The target is a bacterial protein of the DUF488 family. Its binding site was mostly helical, with neighbouring loops, and mixed small alanine side chains with charged ones. The binder was a 122-residue nanobody (VHH).

Target sequence: MEIQTKRVYDEPAASDGFRVLVDRLWPRGLSKEKADIDLWAKDIAPSAELRKAFHHGGMPFDEFVKAYRAELRGNAAEVAKLRDEIAGRDVVTLLYAMNDTEHNHAGLVRDALAPA

Starting nanobody sequence: EVQLVESGGGLVQAGGSLRLFCAASGFTISSGYTAWLRQAPGKRREWVAMILKGGVIVYADSVKDRFTISRDNAKNTVSLQMNSLKPEDTAIYFCAAVTRDPGNPDGPEFHWGQGTQVTVSS

In silico complex, binder last:
Amino acid sequence: MEIQTKRVYDEPAASDGFRVLVDRLWPRGLSKEKADIDLWAKDIAPSAELRKAFHHGGMPFDEFVKAYRAELRGNAAEVAKLRDEIAGRDVVTLLYAMNDTEHNHAGLVRDALAPA
Amino acid sequence: EVQLVESGGGLVQAGGSLRLFCAASGFTISSGYTAWLRQAPGKRREWVAMILKGGVIVYADSVKDRFTISRDNAKNTVSLQMNSLKPEDTAIYFCAAVTRDPGNPDGPEFHWGQGTQVTVSS
Repeated sequence: MEIQTKRVYDEPAASDGFRVLVDRLWPRGLSKEKADIDLWAKDIAPSAELRKAFHHGGMPFDEFVKAYRAELRGNAAEVAKLRDEIAGRDVVTLLYAMNDTEHNHAGLVRDALAPA
Repeated sequence: EVQLVESGGGLVQAGGSLRLFCAASGFTISSGYTAWLRQAPGKRREWVAMILKGGVIVYADSVKDRFTISRDNAKNTVSLQMNSLKPEDTAIYFCAAVTRDPGNPDGPEFHWGQGTQVTVSS
């Protein structure tokens, strides 16, 4: 299984395989038809409170990474649920709306989905 | 009115200990995000200790095993026990929280206090 990340606003492609949105909020300006999302895993996303601390409280990305990894460890049931829903697929693409393609939470979700 | 008021700062010699307190008013601190931040002169603000969703606690590497964050829901306070203090711990320490203000339709907001000075002498 290959797990990759992609901005949800980039055009869908057959090479994306199973398309999973890992944001809490639906992407602005995208219809369900255009987004072509197979699964909306909103409960795996960072908590509203952590998102507020990061985006509005001025938390640096490295501190956000530590905090979100801790949230994912405490959210093992949702990680296991997502792992079950993608099981047996050749390619999975984790979709996110954030503009920063290098510093975003989707890579942390990919890491959490890796085999124990 | 939403307020966070820090106390317990002061001058201490290296190797010593201090306990900081943060009293919350105008909201309940009990189930939300809370944190201690610090800012030393000429340096960026640093998140040193956090209590996250579900009670999960995270520390910065620089303070891990020396600092302990705790929350007292009955007193509506958060505290930071600081042991084995070093001169590089010298900073203004701020308590922060994310909470929903009464009458604010935009949802949860990030708040922090005025800070308390901690000075660690060599």

All structures and binding outcomes here were predicted by computation, not measured. Numbering is sequential along each chain and follows no antibody scheme, and residues belong to the binder unless marked as the target's.

At the start, Y33 in CDR1 lay against target E49 and A53, while V98, P108 and F110 in CDR3 met target E49, K52, A53 and G57. CDR2 covered target K66, A67, A70 and E71. In the framework, W47 rested on the target loop from G57 to P60, and D61 formed a salt bridge with target K66. This nanobody was the first working design, meaning the best so far, on which new substitutions were made.

## Design 1: L52R and P108Y

L52R with P108Y was likely a large setback, and was not kept. L52 had packed against target A67 and E71, and the backbone of P108 had hydrogen-bonded to target K52. The variant could not be placed reliably on the target. Either larger side chain may have crowded its site.

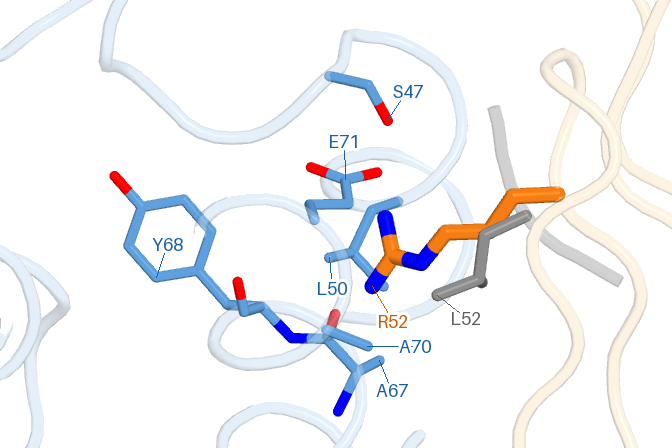
L52R overlaid on the earlier pose near target A67, A70 and E71, with the old side chain gray, the new one orange and target residues blue. These views use one predicted model apiece and draw its polar contacts as dashes; the description keeps to bonds found in a majority of the models.

## Design 2: G54N and V56Y

G54N with V56Y was predicted to make the binder more potent than the working design. G54 had made no lasting contact, whereas N54 hydrogen-bonded to the backbone of target A70. Y56 kept valine's contact with target A70 and also reached target R73. An added amide and a broader ring plausibly gripped this helix better, though their contributions were not separated.

Elsewhere, Y33 exchanged target A53 for target L50 and gained a hydrogen bond to target E71. W47 gained target A53 and lost target G58 and P60. Both substitutions were carried forward.

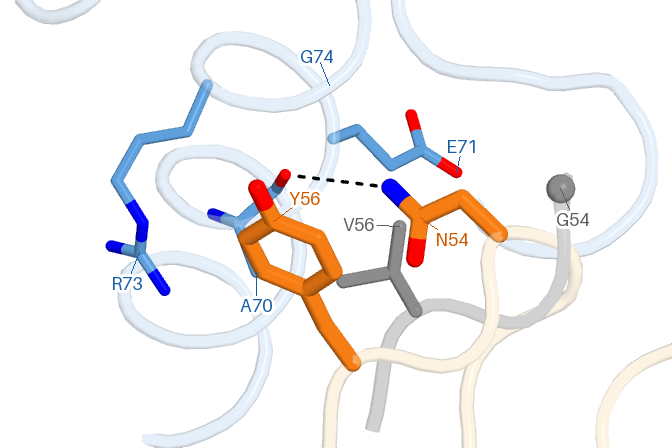
G54N and V56Y beside target A70, E71, R73 and G74.

## Design 3: N54H and V98N

N54H with V98N was expected to weaken the complex greatly, and was dropped. N54 had bonded to the backbone of target A70, and V98 had lain against target E49 and K52. No dependable binding pose remained. Histidine may have missed the amide's geometry, or asparagine may have been too polar for the hydrocarbon stems of those charged target residues.

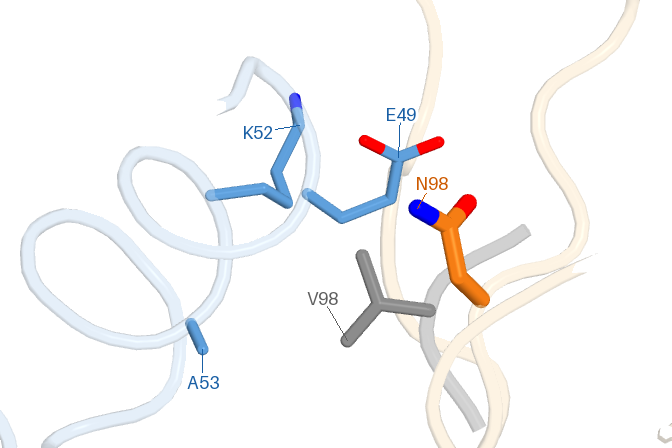
V98N overlaid on the earlier pose, with target E49, K52 and A53.

## Design 4: Y56H and P108I

As far as predicted binding went, Y56H with P108I was about neutral. H56 kept target A70 but lost target R73. P108 by now packed against target A48 and E49, and I108 retained both while adding packing and a backbone hydrogen bond to target K52. However, E109 lost its salt bridge to that lysine. Gains and losses may have cancelled, and the working design stayed unchanged.

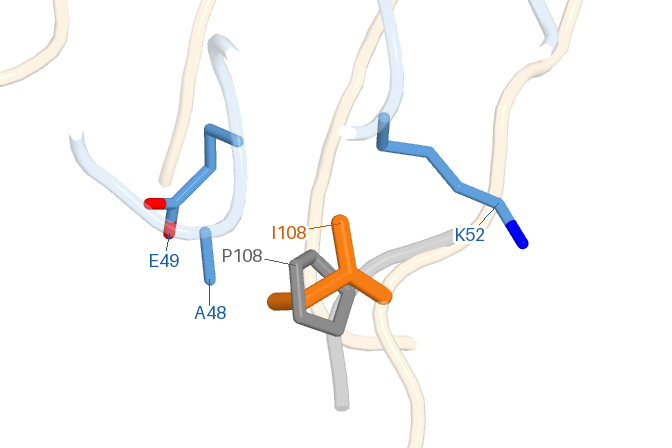
P108I beside target A48, E49 and K52.

## Design 5: K53D and P108Y

For modelled binding, K53D with P108Y was strongly detrimental. In the working design, K53 formed a salt bridge with target E49, and P108 touched target A48 and E49. The variant had no convincing placement and was set aside. Aspartate would be expected to repel the glutamate, though the bulky tyrosine, shared with design 1, could also have been responsible.

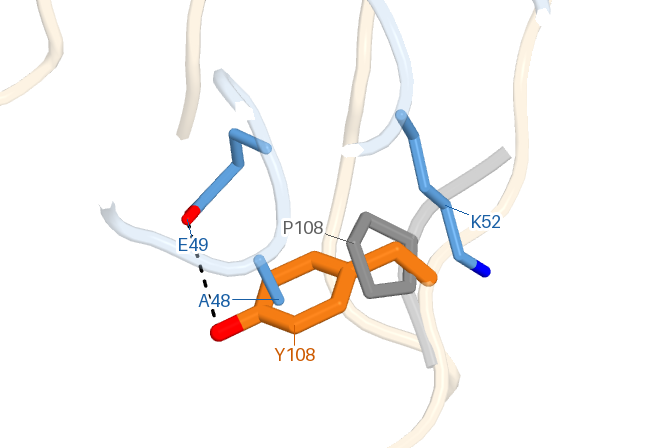
P108Y beside target A48, E49 and K52.

## Design 6: Y56F and F110Y

Y56F with F110Y was likely a major setback, and neither was retained. Y56 had covered target A70 and R73, and F110 had rested on target G57. Removing one hydroxyl and adding another left the binding pose uncertain. Burying a polar group at position 110 may have been costly, but the contacts did not explain so large an effect.

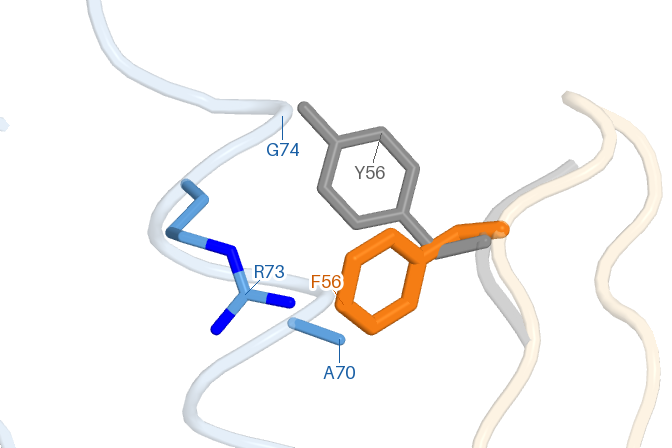
Y56F overlaid on the earlier pose, with target A70, R73 and G74.

## Design 7: M50K and V58I

M50K with V58I was predicted to render the binder far less potent. In the working design, M50 lay against target M59 and V58 against target K66. No trustworthy complex emerged, and the pair was discarded. Lysine probably brought an unwelcome charge into a nonpolar contact, although isoleucine's extra bulk could also have mattered.

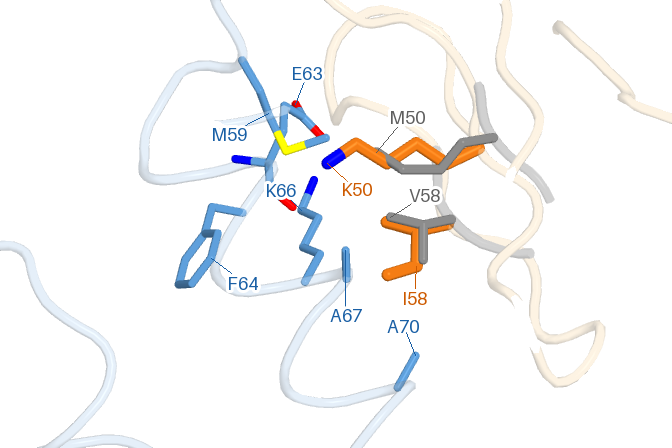
M50K and V58I overlaid on the earlier pose, with target M59, E63, K66 and A67.

## Design 8: E109R and F110N

E109R with F110N was expected to weaken the complex severely, and was not adopted. E109 had paired with target K52, and F110 had contacted target G57. The variant's position was unresolved. Arginine presumably turned an attraction into a repulsion, while asparagine removed a broad nonpolar surface.

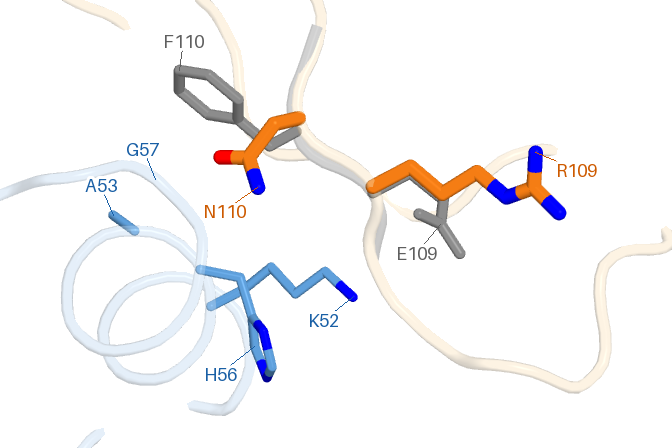
E109R and F110N beside target K52, A53, H56 and G57.

## Design 9: Y59A and V98Y

As far as computed binding went, Y59A with V98Y was highly detrimental. Y59 had hydrogen-bonded through its backbone to target K66, and V98 had packed against target E49 and K52. The variant lacked a credible pose and was dropped. Alanine could in principle keep a backbone bond, so crowding by Y98 was a plausible cause, though the Y59 ring may have supported the nanobody's own structure.

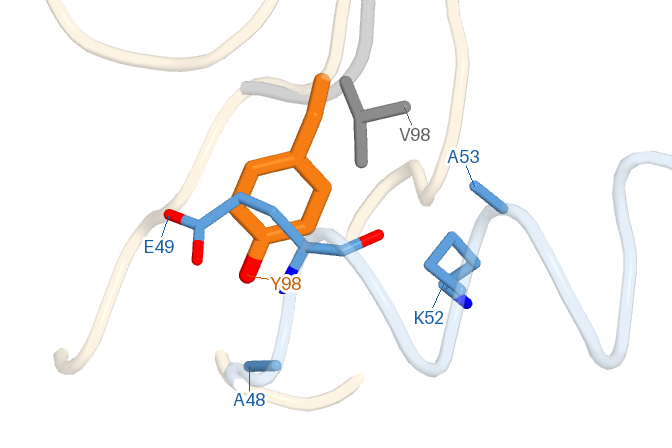
V98Y overlaid on the earlier pose, with target A48, E49, K52 and A53.

## Design 10: N54H and V98Y

For predicted binding, N54H with V98Y was very detrimental, and the working design stood. The pair replaced the amide bonded to target A70 and the valine against target E49 and K52, leaving no reliable pose. Each substitution had already appeared in a much poorer design, but neither was tested alone.

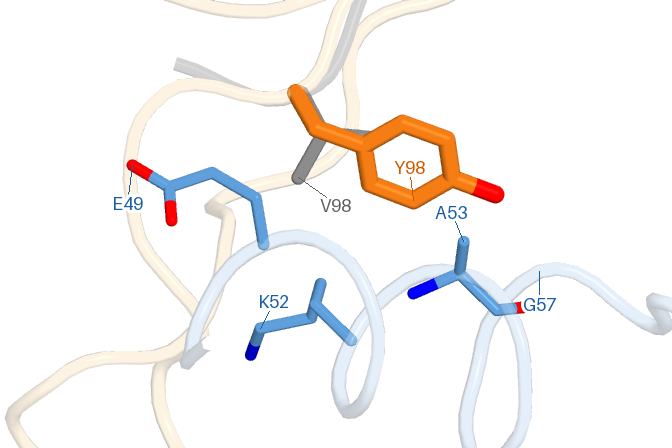
V98Y overlaid on the earlier pose, with target E49, K52, A53 and G57.

## Design 11: M50F and L52K

M50F with L52K was likely a severe setback, and was rejected. M50 had touched target M59, and L52 had covered target A67 and A70. The new contacts could not be established. A rigid ring may have fitted less well than flexible methionine, and the two alanines offered nothing to balance a lysine's charge.

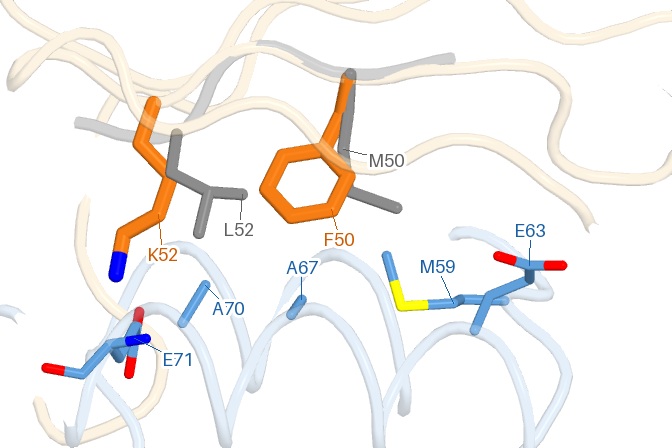
M50F and L52K overlaid on the earlier pose, with target M59, A67, A70 and E71.

## Design 12: M50W and V58W

M50W with V58W was modelled as making the binder much less potent, and was not kept. The original side chains had met target M59 and K66, respectively, whereas the variant found no well-defined placement. Two tryptophans were probably more than this part of the interface could hold.

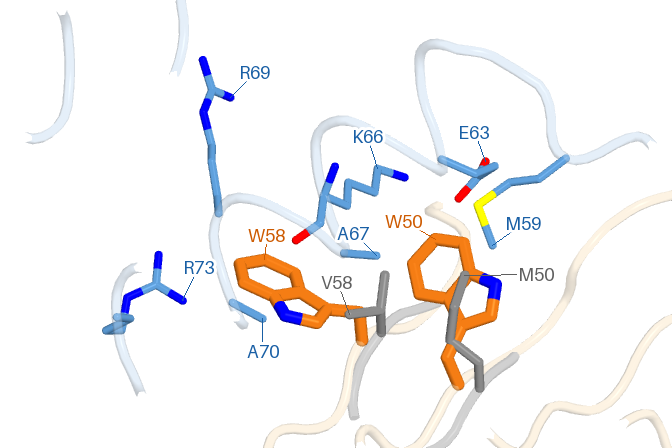
M50W and V58W beside target M59, E63, K66 and A70.

## Design 13: M50Y and V98N

M50Y with V98N was expected to weaken the complex sharply, and was discarded. M50 had supplied nonpolar packing against target M59, as V98 had against target E49 and K52. No clear pose survived their replacement. Added polarity at either position, or the ring's bulk, may have spoiled the fit.

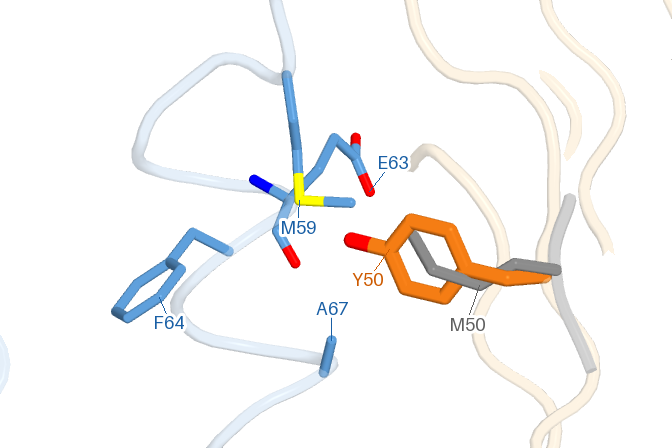
M50Y overlaid on the earlier pose, with target M59, E63, F64 and A67.

## Design 14: M50V and F110T

As far as modelled binding went, M50V with F110T was strongly detrimental. M50 and F110 had contacted the target loop at M59 and G57. The variant could not be positioned with confidence and was set aside. Valine may have lacked methionine's reach and flexibility, and threonine may have been too small or polar.

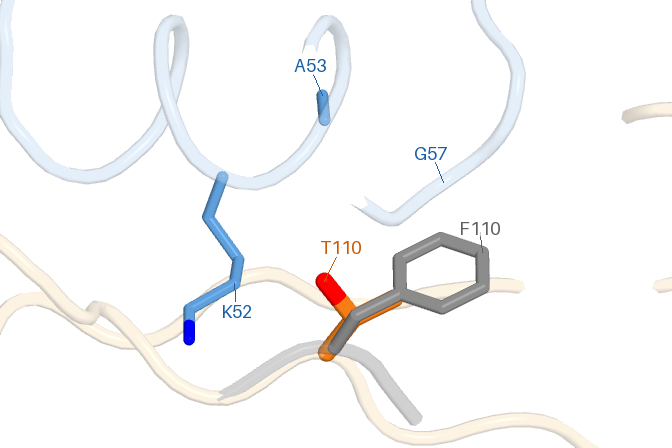
F110T overlaid on the earlier pose, with target K52, A53 and G57.

## Design 15: Y33D and N54D

For computed binding, Y33D with N54D was severely detrimental, and neither was kept. Y33 had packed against target E49 and L50 and hydrogen-bonded to target E71, while N54 had bonded to the backbone of target A70. The variant gave no dependable pose. Both aspartates would sit near target glutamates, and neither could ordinarily donate a side-chain hydrogen bond, which may explain the loss.

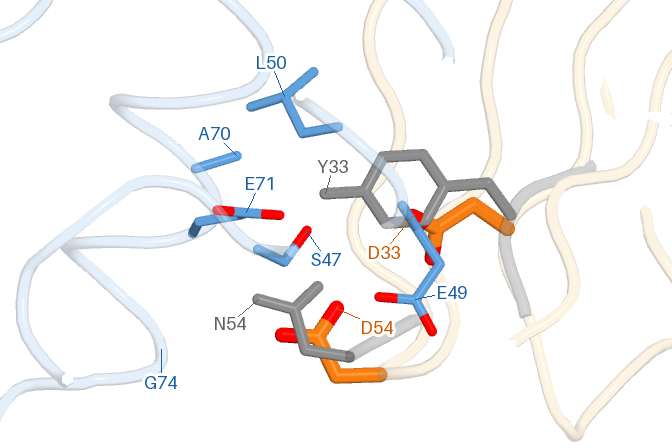
Y33D and N54D overlaid on the earlier pose, with target E49, L50, A70 and E71.

## Design 16: V58T and F110I

V58T with F110I was likely an improvement. T58, similar to valine in shape, stayed against target K66. I110 gave up phenylalanine's contact with target G57 and packed against target K52 and H56. A branched aliphatic side chain may have suited that helix better, and a hydroxyl may have been comfortable beside the lysine. Neither effect was isolated, and both substitutions entered the working design.

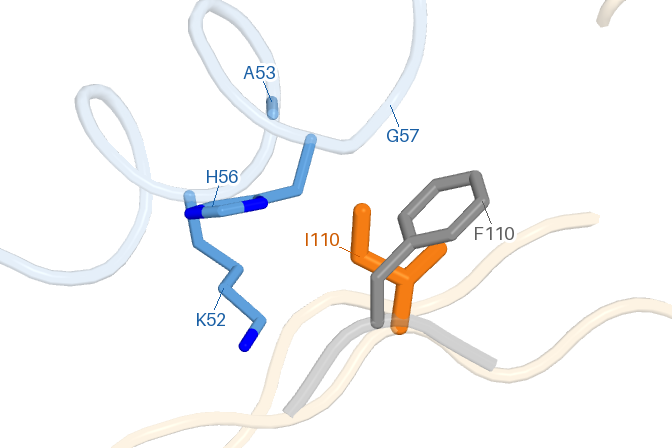
F110I beside target K52, A53, H56 and G57.

## Design 17: Y33V and N54K

Y33V with N54K was predicted to leave the binder far less potent than the working design. V33 still touched target E49 but lost target L50 and the hydrogen bond to target E71. K54 gave up the bond to target A70 and only grazed target G74 and N75. K53 gained packing against target E49, while Y56 lost target R73. The missing hydrogen bonds plausibly drove the decline, and the pair was dropped.

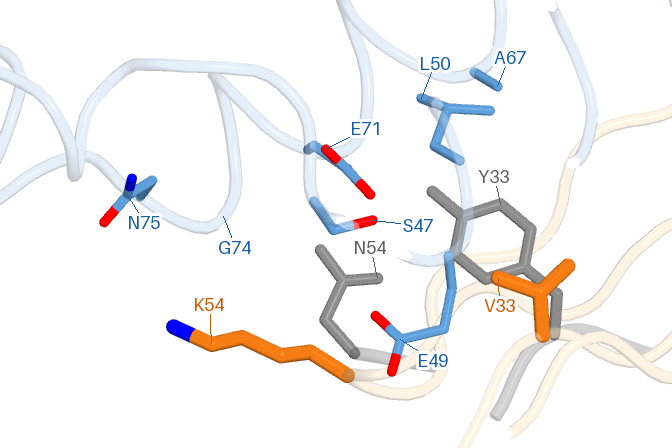
Y33V and N54K beside target E49, L50, E71, G74 and N75.

## Design 18: Y33H and P108A

Y33H with P108A was expected to strengthen the complex. H33 lost target L50 but preserved tyrosine's packing against target E49 and its hydrogen bond to target E71. A108 kept target A48 and exchanged target E49 for target K52.

Elsewhere in CDR3, R100 gained a salt bridge with target E49, and D106 gained one with target R24 along with packing against target L25. I110 lost target H56. Removing proline may have let the loop settle into these charge pairs, although the smaller ring at position 33 could also have made room. Both substitutions were kept.

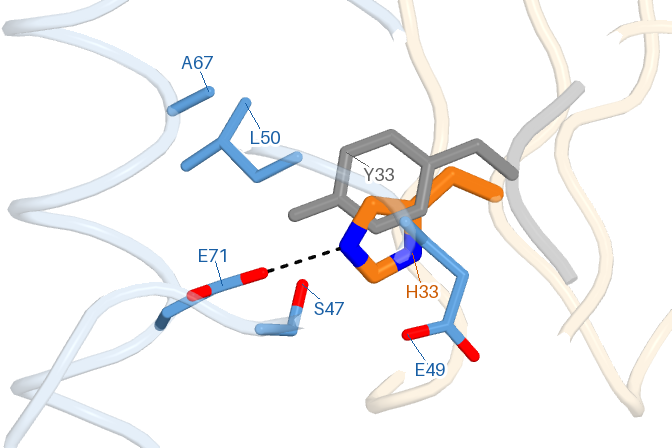
Y33H beside target S47, E49, L50, A67 and E71.

## The resulting nanobody

Design 18 was the best overall, carrying Y33H, G54N, V56Y, V58T, P108A and F110I. Its predicted binding was far better than that of the starting nanobody, with moderate confidence in the modelled interface.

Final sequence: EVQLVESGGGLVQAGGSLRLFCAASGFTISSGHTAWLRQAPGKRREWVAMILKNGYITYADSVKDRFTISRDNAKNTVSLQMNSLKPEDTAIYFCAAVTRDPGNPDGAEIHWGQGTQVTVSS

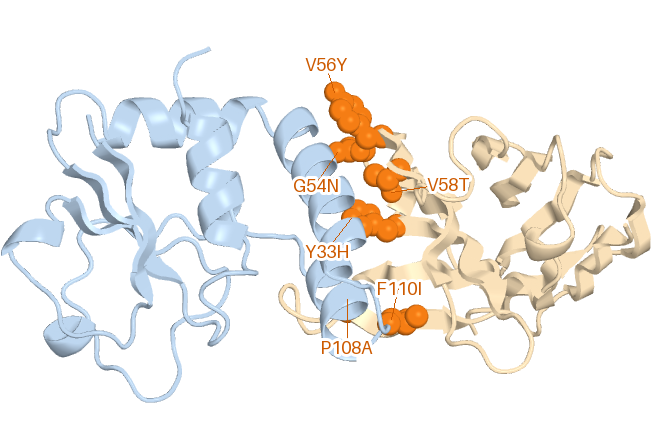
The whole final complex, with the target pale blue, the binder pale orange and side chains that differ from the start as orange spheres.

## What this target wants from a binder

The predictions favored hydrogen-bond donors facing target A70 and E71: asparagine at position 54 for the alanine's backbone, and histidine or tyrosine at 33 for the glutamate. Beside them, Y56 spanned target A70 and R73. They also favored complementary charges, with K53 and R100 at target E49, D61 at target K66 and D106 at target R24.

Nonpolar packing came from W47 and M50 against target M59, L52 against target A70 and E71, and V98 and I110 against target K52. Compact threonine or valine suited position 58, and alanine, proline or isoleucine was accommodated at 108.

The predictions disfavored designs that reversed the charge at 53 or 109, put acids at 33 and 54, or placed a positive charge at 52, a polar group at 110 or tyrosine at 108. Every design that replaced M50, N54 or V98 was also predicted to bind much worse. Because all substitutions came in pairs, these preferences for individual positions remain inferences.